The target was a transcription elongation factor (TFIIS) family protein from Camelineae.

Target sequence: MAFSDDLPPPPRVNDHVKTRRNRKRRTIKTKQLEELISTATRAAHVARDKGFYIVSPEAIQCVEILRHMRTLPLNARLITKTDGLRVLLFLSKNGNPKIRSESKAVIDHWKSILHTKVH

Starting minibinder sequence: MTEEEFEEKKAAFRAKFEKSLEGESPEEREKAMKRFELGMEEVRKAGGDEELFERMKTMMEEVVEDFVTEMQ

Backbone model:
């Protein structure tokens, strides 16, 4: 009687449910942050090409992404890995004044996250 | 929205927006109104989307205040 060569049940598929719940409260993926940074940058370039102080749909898009980025569940490792501070510093010095102020707000928030590990 | 609805909303906002600039220099007011017209043209090109209009309106008010402090 060889039925007791009992292979372990095929186990691991249901782990997706646990992982999904945990990820609601965890840091975002690198790719997701990279895509947000890239999209904001492209929108900022289009907005700047239309005029330094002109409000446009692309300027609005950029500001909304920056505001969203300030709320993201992320950590120092993601901020460093994506090189996002360099992009945000560029945006904070160039372009529409609202893009500049919102970029600075994200920079200040991310710097706080980075500095928490020093102390 | 229709072209008539867009022009009506634009005119109402234009009046309010221009009034909010009463404390600014004539040069700064002229610059702001030129930017207003250009921004509203972007909304018209996008089909007069109501949500875009409202978001543009909000951002224009915010940008004008920031622009005054960052004059070139």
């Amino acid at each position: 009687m060889a039925f007791s060569d009992d292979l372990p049940p095929p186990p691991r598929v249901n782990d997706h449910v646990k992982t999904r719940r945990n990820r609601k409260r965890r840091t975002i993926k690198t790719k997701q942050l990279e895509e947000l940074i890239s999209t904001a940058t492209r929108a900022a370039h289009v907005a700047r090409d239309k005029g330094f102080y002109i409000v446009s749909p692309e300027a609005i898009q950029c500001v909304e992404i920056l505001r969203h980025m300030r709320t993201l569940p992320l950590n120092a490792r993601l901020i460093t890995k994506t090189d996002g501070l360099r992009v945000l510093l560029f945006l904070s010095k160039n372009g529409n004044p609202k893009i500049r102020s919102e970029s600075k707000a994200v920079i200040d928030h991310w710097k706080s996250i980075l500095h928490t590990k020093v102390h | 929205m229709t072209e008539e609805e867009f022009e009506e909303k634009k005119a109402a906002f234009r009046a309010k927006f221009e009034k909010s600039l009463e404390g600014e220099s004539p040069e700064e007011r002229e610059k702001a109104m030129k930017r207003f017209e250009l921004g509203m043209e972007e909304v018209r090109k996008a089909g007069g989307d109501e949500e875009l209009f409202e978001r543009m309106k909000t951002m224009m008010e915010e940008v004008v205040e920031d622009f005054v402090t960052e004059m070139q």

All the structures here were modeled, and the effects on binding are computed estimates that have not been tested by experiment.

The first mutant was L38→Y/E42→V/F67→P, and the predicted binding call against the starting design was a loss. On the binder's second helix, L38 had rested against target I54, while E42 had touched target P57 and formed a salt bridge with target K50. On the third helix, F67 had met target Y53. The mutant could not be placed reliably on the target. Valine cannot make that salt bridge and proline disrupts helices, but no single edit could be blamed.

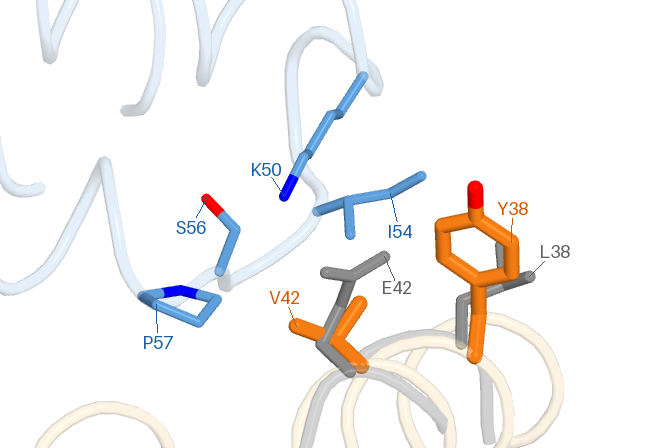
E42→V and L38→Y are overlaid on the earlier pose, with old side chains gray, new ones orange, and target K50, I54, S56 and P57 blue. Each close-up shows one of several predicted models, with close polar atoms joined by dashes; the discussion ignores those that don't recur across predictions.

As a variant of the starting design, F67→A was predicted to be a stronger binder, and it was carried forward. Alanine gave up the ring's contact with target Y53 and made no lasting contact of its own, so the contacts did not explain the gain.

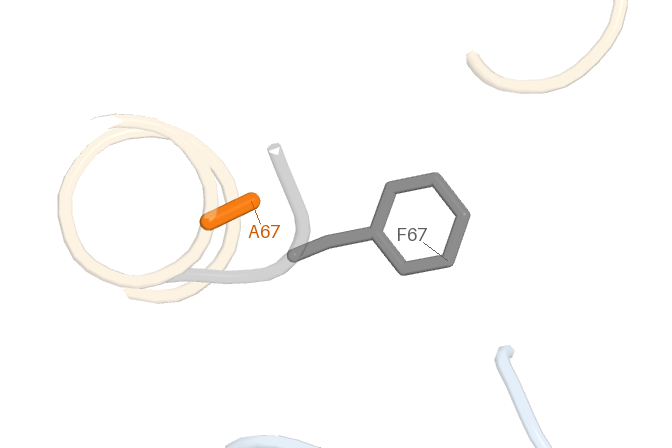
F67→A is shown with the old binder laid onto the new pose.

My read on R55→M/M56→V/E62→R was a large loss in predicted affinity. Along the binder's third helix, R55 had paired with target E64 and leaned on target I60, M56 had covered target V55, S56 and I60, and E62 had bridged to target R67 and K98. No trustworthy complex emerged. Removing one charge, reversing another and shortening a hydrophobic side chain could each have contributed.

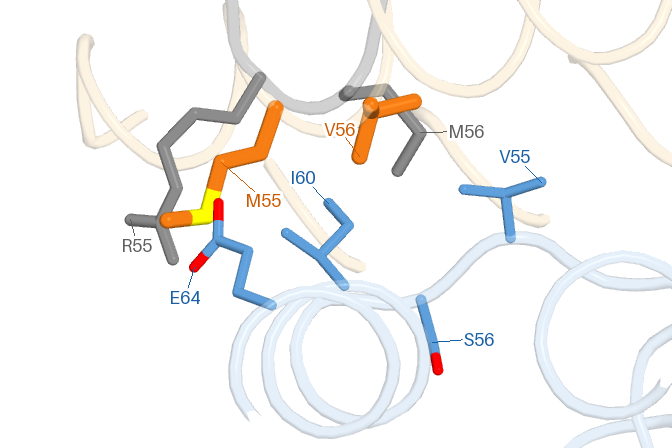
R55→M and M56→V are overlaid on the earlier pose beside target V55, S56, I60 and E64.

For E24→Y, the computed call was a large gain, and it joined F67→A in the best design so far. This binder position lay in a loop, and neither glutamate nor tyrosine engaged the target steadily. Elsewhere, binder R35 lost touch with target I54, and binder M59 with target A59. None of that accounted for the improvement, though an effect on the binder's own fold was possible.

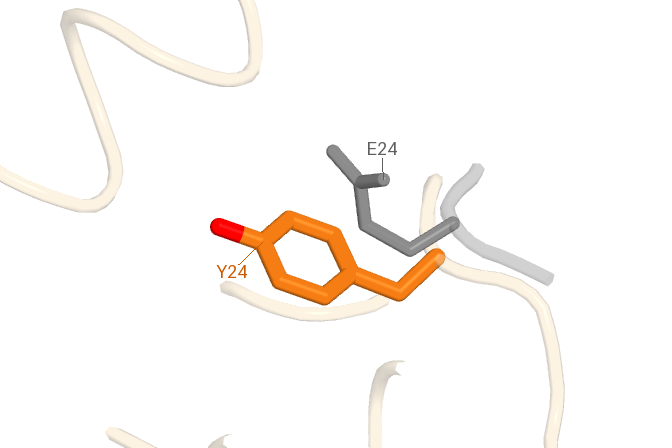
E24→Y is shown with no target residue close enough to draw.

Compared with the best design so far, the reversal A67→F was modeled as a weaker binder, so alanine stayed. Neither side chain held a contact from this spot late in the third helix. In this setting, the ring apparently added bulk without finding a partner.

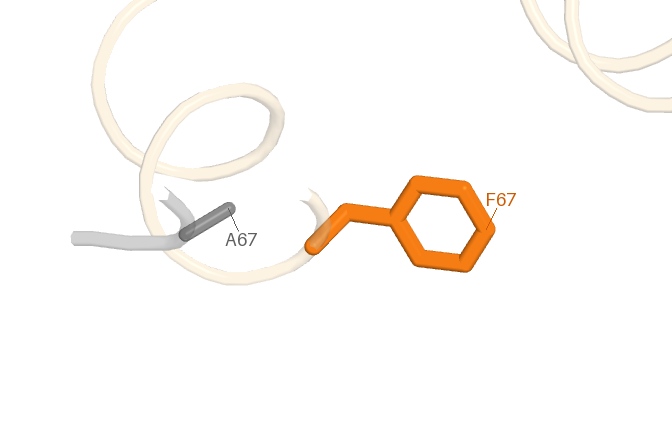
A67→F is shown with no target residue in drawing range.

I read the prediction for L38→V/L52→F/M59→Y as a large drop in affinity. The shorter V38 no longer reached target I54, while F52 kept leucine's contact with target P57 and added target I60. In the middle of the third helix, M59 had nestled among target V55, I60, V63 and K98. Tyrosine kept those neighbors and added target A59, but the binder shifted, taking its R55 off target I60 and its M56 off target S56. The larger rings may have cost a good overall fit, although the edits were not separated.

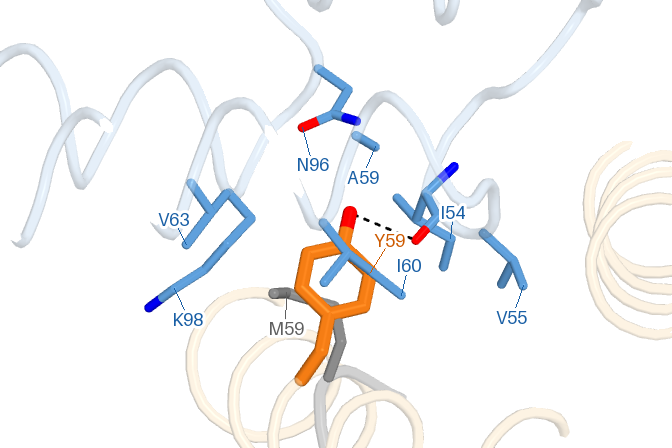
M59→Y is shown among target residues including V55, A59, I60, V63 and K98.

The predicted call for M71→E was a large loss. Neither residue, in the binder's C-terminal tail, had a stable contact with the target. Binder R35 and M59 regained target I54 and A59, respectively, while binder E42 and M56 lost target P57 and S56. These scattered changes offered no clear reason for so large an effect.

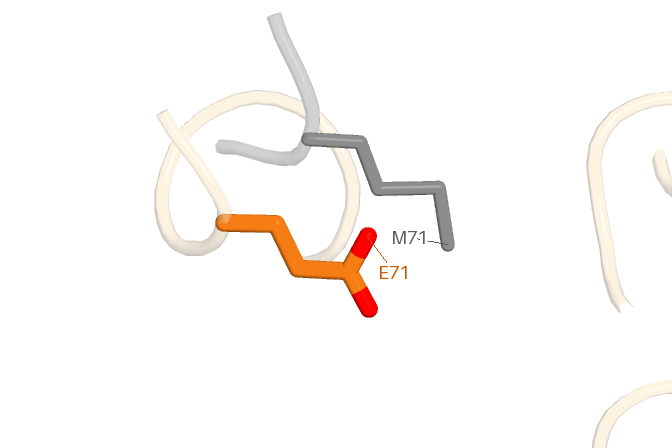
M71→E is shown without any target residue near enough to include.

As a variant of the best design so far, M59→V was expected to bind far more weakly. The model no longer settled on a binding mode. Valine is short and branches next to the backbone, so it probably could not follow methionine into the space among target V55, I60, V63 and K98.

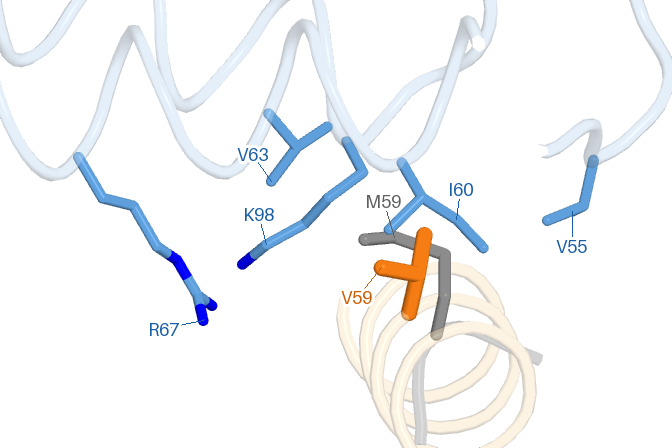
M59→V is shown with target V55, I60, V63, R67 and K98.

My read on M59→I was a steep fall in computed affinity. Here too, the binder's placement was too uncertain to assign new contacts. Isoleucine is hydrophobic and about as large as methionine, which suggested that the patch around target I60 and V63 also needed the reach and flexibility of an unbranched chain.

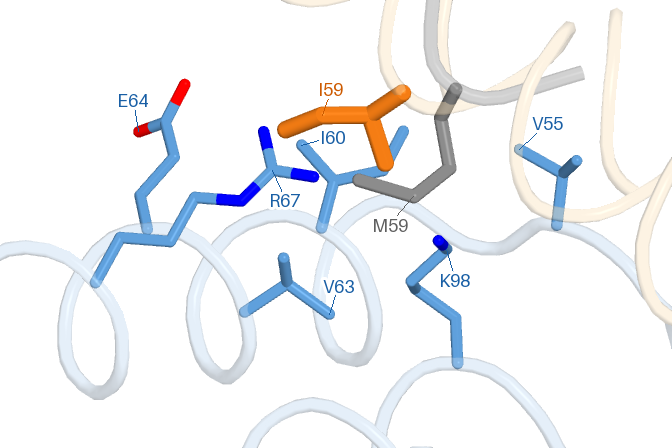
M59→I is shown with target V55, I60, V63, E64, R67 and K98.

For K31→R/E41→G/M59→Y, the modeled binding call was a large loss. Positions 31 and 41 on the second helix had no persistent target contact before or after. Y59 hydrogen-bonded to the backbone of target I54 but lacked methionine's contact with target K98, and the binder moved, pulling its L38 off target I54. Both mutants with Y59 had thus shifted, hinting that the ring fitted poorly, although glycine might also have weakened the helix.

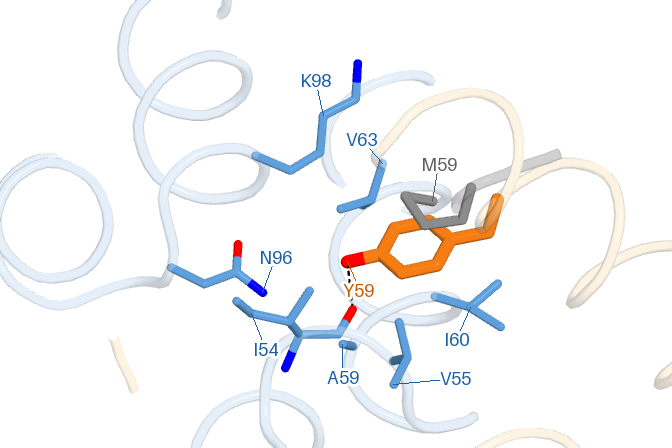
M59→Y is shown with target residues including I54, V55, I60, V63 and K98.

Set against the best design so far, M59→W was predicted to be a much weaker binder. Tryptophan hydrogen-bonded to the backbone of target I54 and retained target I60, V63 and K98, but lost target V55. The binder shifted, separating its R35 and L38 from target Y53 and I54. As a lone edit, this was better evidence that a bulky ring here displaced the second helix, at a cost the hydrogen bond did not repay.

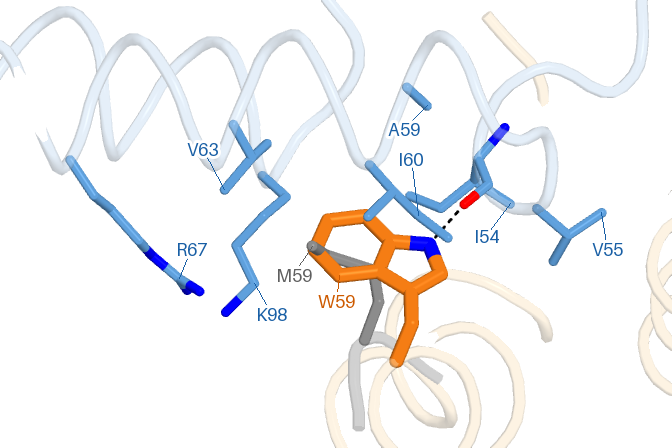
M59→W is shown with target residues including I54, V55, I60, V63 and K98.

I took L38→Y/R55→H/M56→F to be a large loss in predicted affinity. It gave no dependable docked structure. Histidine is shorter than arginine and mostly neutral, making it an unlikely substitute in the salt bridge to target E64. The aromatic rings may also have crowded target I54, V55, S56 and I60, where binder L38 and M56 had fitted, but I could not separate these effects.

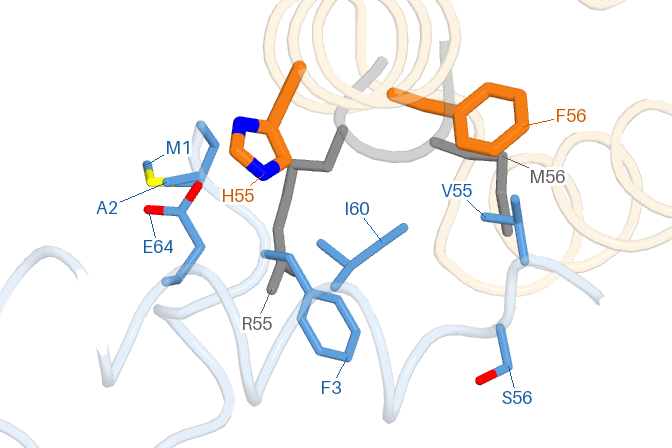
R55→H and M56→F are shown with target residues including V55, S56, I60 and E64.

The computed call for R35→H was a large loss. From the second helix, arginine had lain against target Y53, and with histidine the binder's position became uncertain. A long, positively charged side chain suits an aromatic ring, and histidine probably offered too little reach or charge.

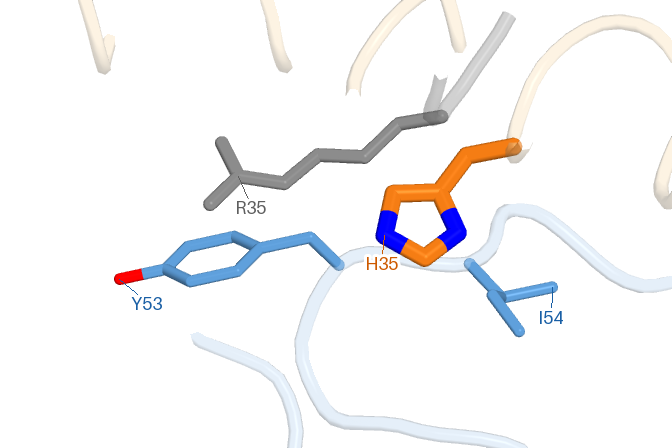
R35→H is shown beside target Y53 and I54.

As a variant of the best design so far, R35→T was modeled as a far weaker binder. It too lacked a credible arrangement on the target. Small, neutral threonine was unlikely to span the gap to target Y53, so both replacements pointed to the value of arginine's length or charge.

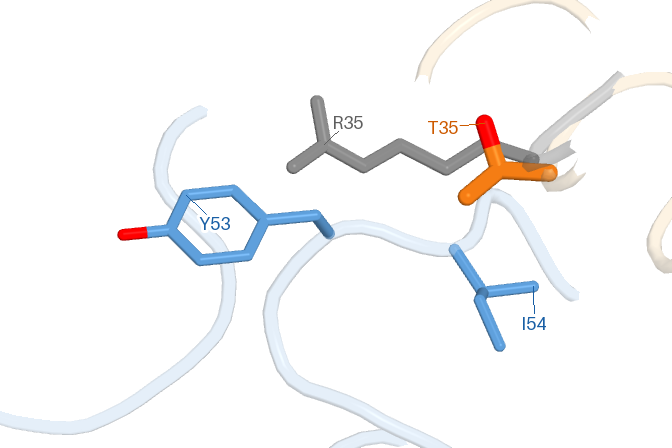
R35→T is overlaid on the earlier pose beside target Y53 and I54.

My read on M56→F/M59→F/D66→E was a sharp decline in expected affinity. The binder's methionines had shared the surface around target V55 and I60, and its D66 had formed a salt bridge with target K98. The new contacts could not be established. Since glutamate preserved the charge, I suspected the rigid rings, in keeping with the other aromatics at binder position 59, but none of these edits was tested alone.

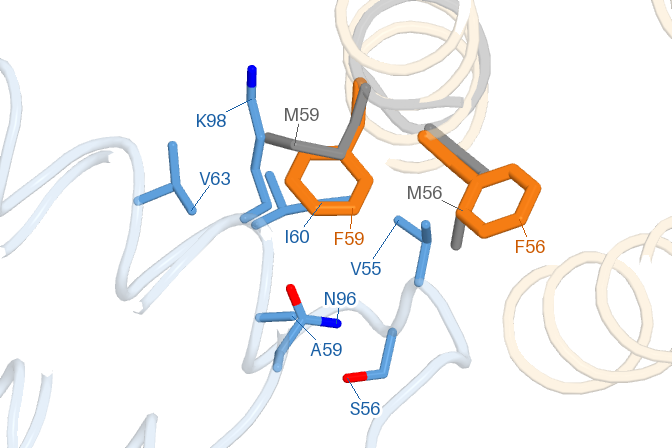
M56→F and M59→F are overlaid on the earlier pose near target V55, S56, I60, V63 and K98.

For E62→K, the predicted binding call was a large loss. Glutamate had sat near the like-charged target E102, but had made salt bridges to target R67 and K98. With lysine, no convincing complex formed in the model. The likely cause was that attraction to those basic residues had turned into repulsion, which the nearby acid could not offset.

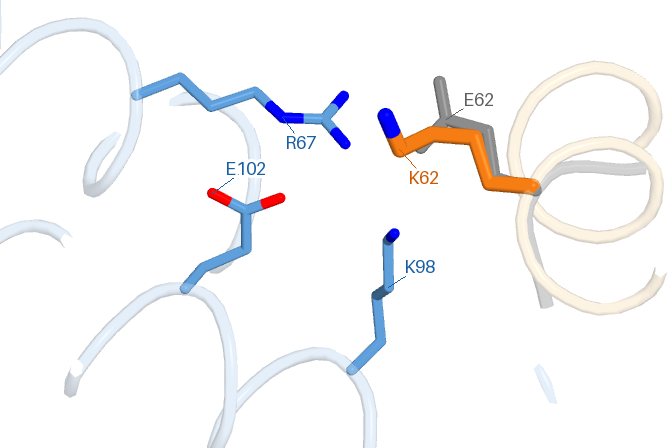
E62→K is overlaid on the earlier pose beside target R67, K98 and E102.

Next to the best design so far, V63→L was predicted to be about equally effective, and it was not kept. On the third helix, valine had only grazed target V55, whereas leucine reached target P97 and K98. Other contacts were traded, with binder V43 replacing binder E42 against target P57 and binder M56 leaving target S56. There seemed to be room for a larger aliphatic side chain, but no net benefit.

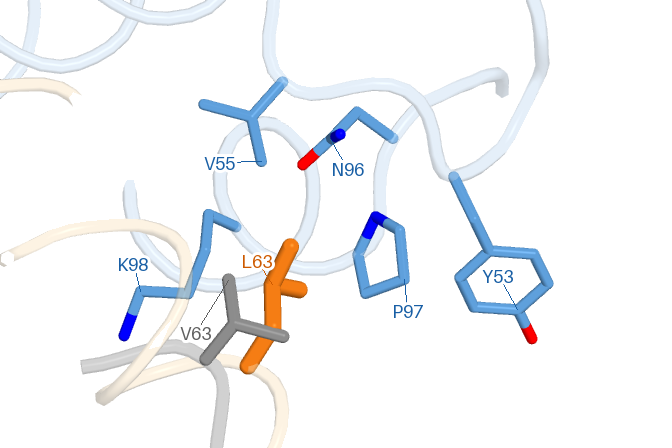
V63→L is shown with target Y53, V55, N96, P97 and K98.

I read A67→F/E70→D/M71→E as a gain in predicted affinity, and this mutant became the best design so far. None of these binder positions had been in steady contact just beforehand. Now F67 sat against target V55, E71 lay against target Y53, and D70 brushed the same tyrosine. Binder D66 exchanged its salt bridge to target K98 for contact with target P97, while binder V63 picked up target K98 and binder R35 regained target I54. Separately, A67→F and M71→E had each been a predicted loss, so the end of the helix and the tail may have settled onto the target together. E70→D was never tried alone, leaving its share unknown.

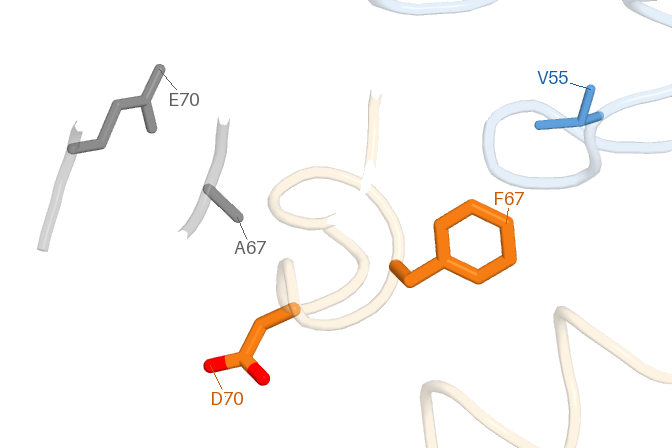
A67→F and E70→D are shown near target V55, with the old binder laid onto the new pose.

The computed call for V63→D, made on that design, was a loss. Aspartate turned valine's nonpolar contact with target K98 into a salt bridge, but among other rearrangements, binder M56 came away from target V55 and S56. A charge at the edge of this hydrophobic patch probably cost more than the ion pair returned.

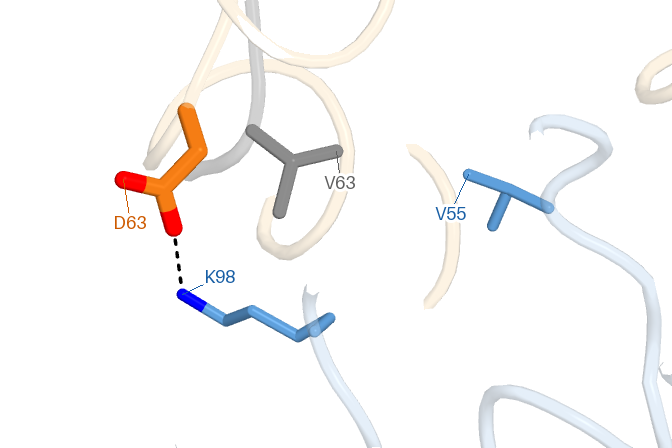
V63→D is shown beside target V55 and K98.

The best design overall was the starting sequence with E24→Y/E70→D/M71→E, position 67 having returned to phenylalanine. It was predicted to bind far better than the start, and its interface was modeled with confidence.

Final sequence: MTEEEFEEKKAAFRAKFEKSLEGYSPEEREKAMKRFELGMEEVRKAGGDEELFERMKTMMEEVVEDFVTDEQ

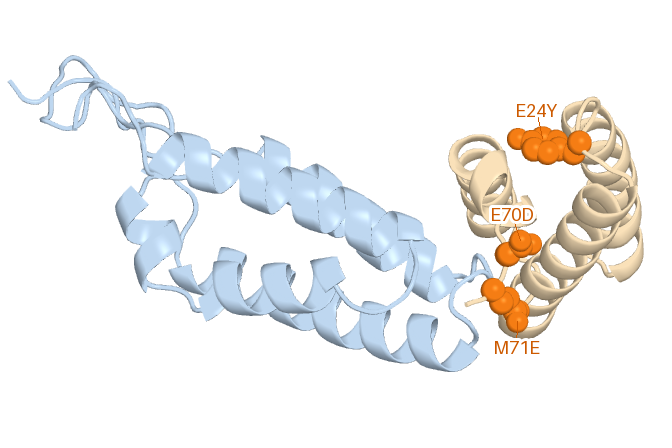
The whole final complex is shown with the target pale blue, the binder pale orange, and side chains that differ from the start as orange spheres.

Taken together, the predictions favored a binder that covered target V55, I60 and V63 with flexible hydrophobic side chains. Binder M59 was the clearest case, supported by M56 and M60, with binder L38 and L52 against target I54 and P57. Around that center they favored a long, basic residue at binder position 35 against target Y53, and an acid at binder position 62 facing target R67 and K98. The salt bridges from binder E42 to target K50 and from binder R55 to target E64 also persisted, though those residues, like binder L38, L52 and M56, were changed only in combination.

On the binder's periphery, the models accepted valine or leucine at position 63, preferred tyrosine at 24 for reasons the contacts did not reveal, and favored F67, D70 and E71 as a set near target V55 and Y53. They argued against beta-branched or aromatic residues at binder position 59, shorter side chains at 35, a positive charge at 62 and aspartate at 63.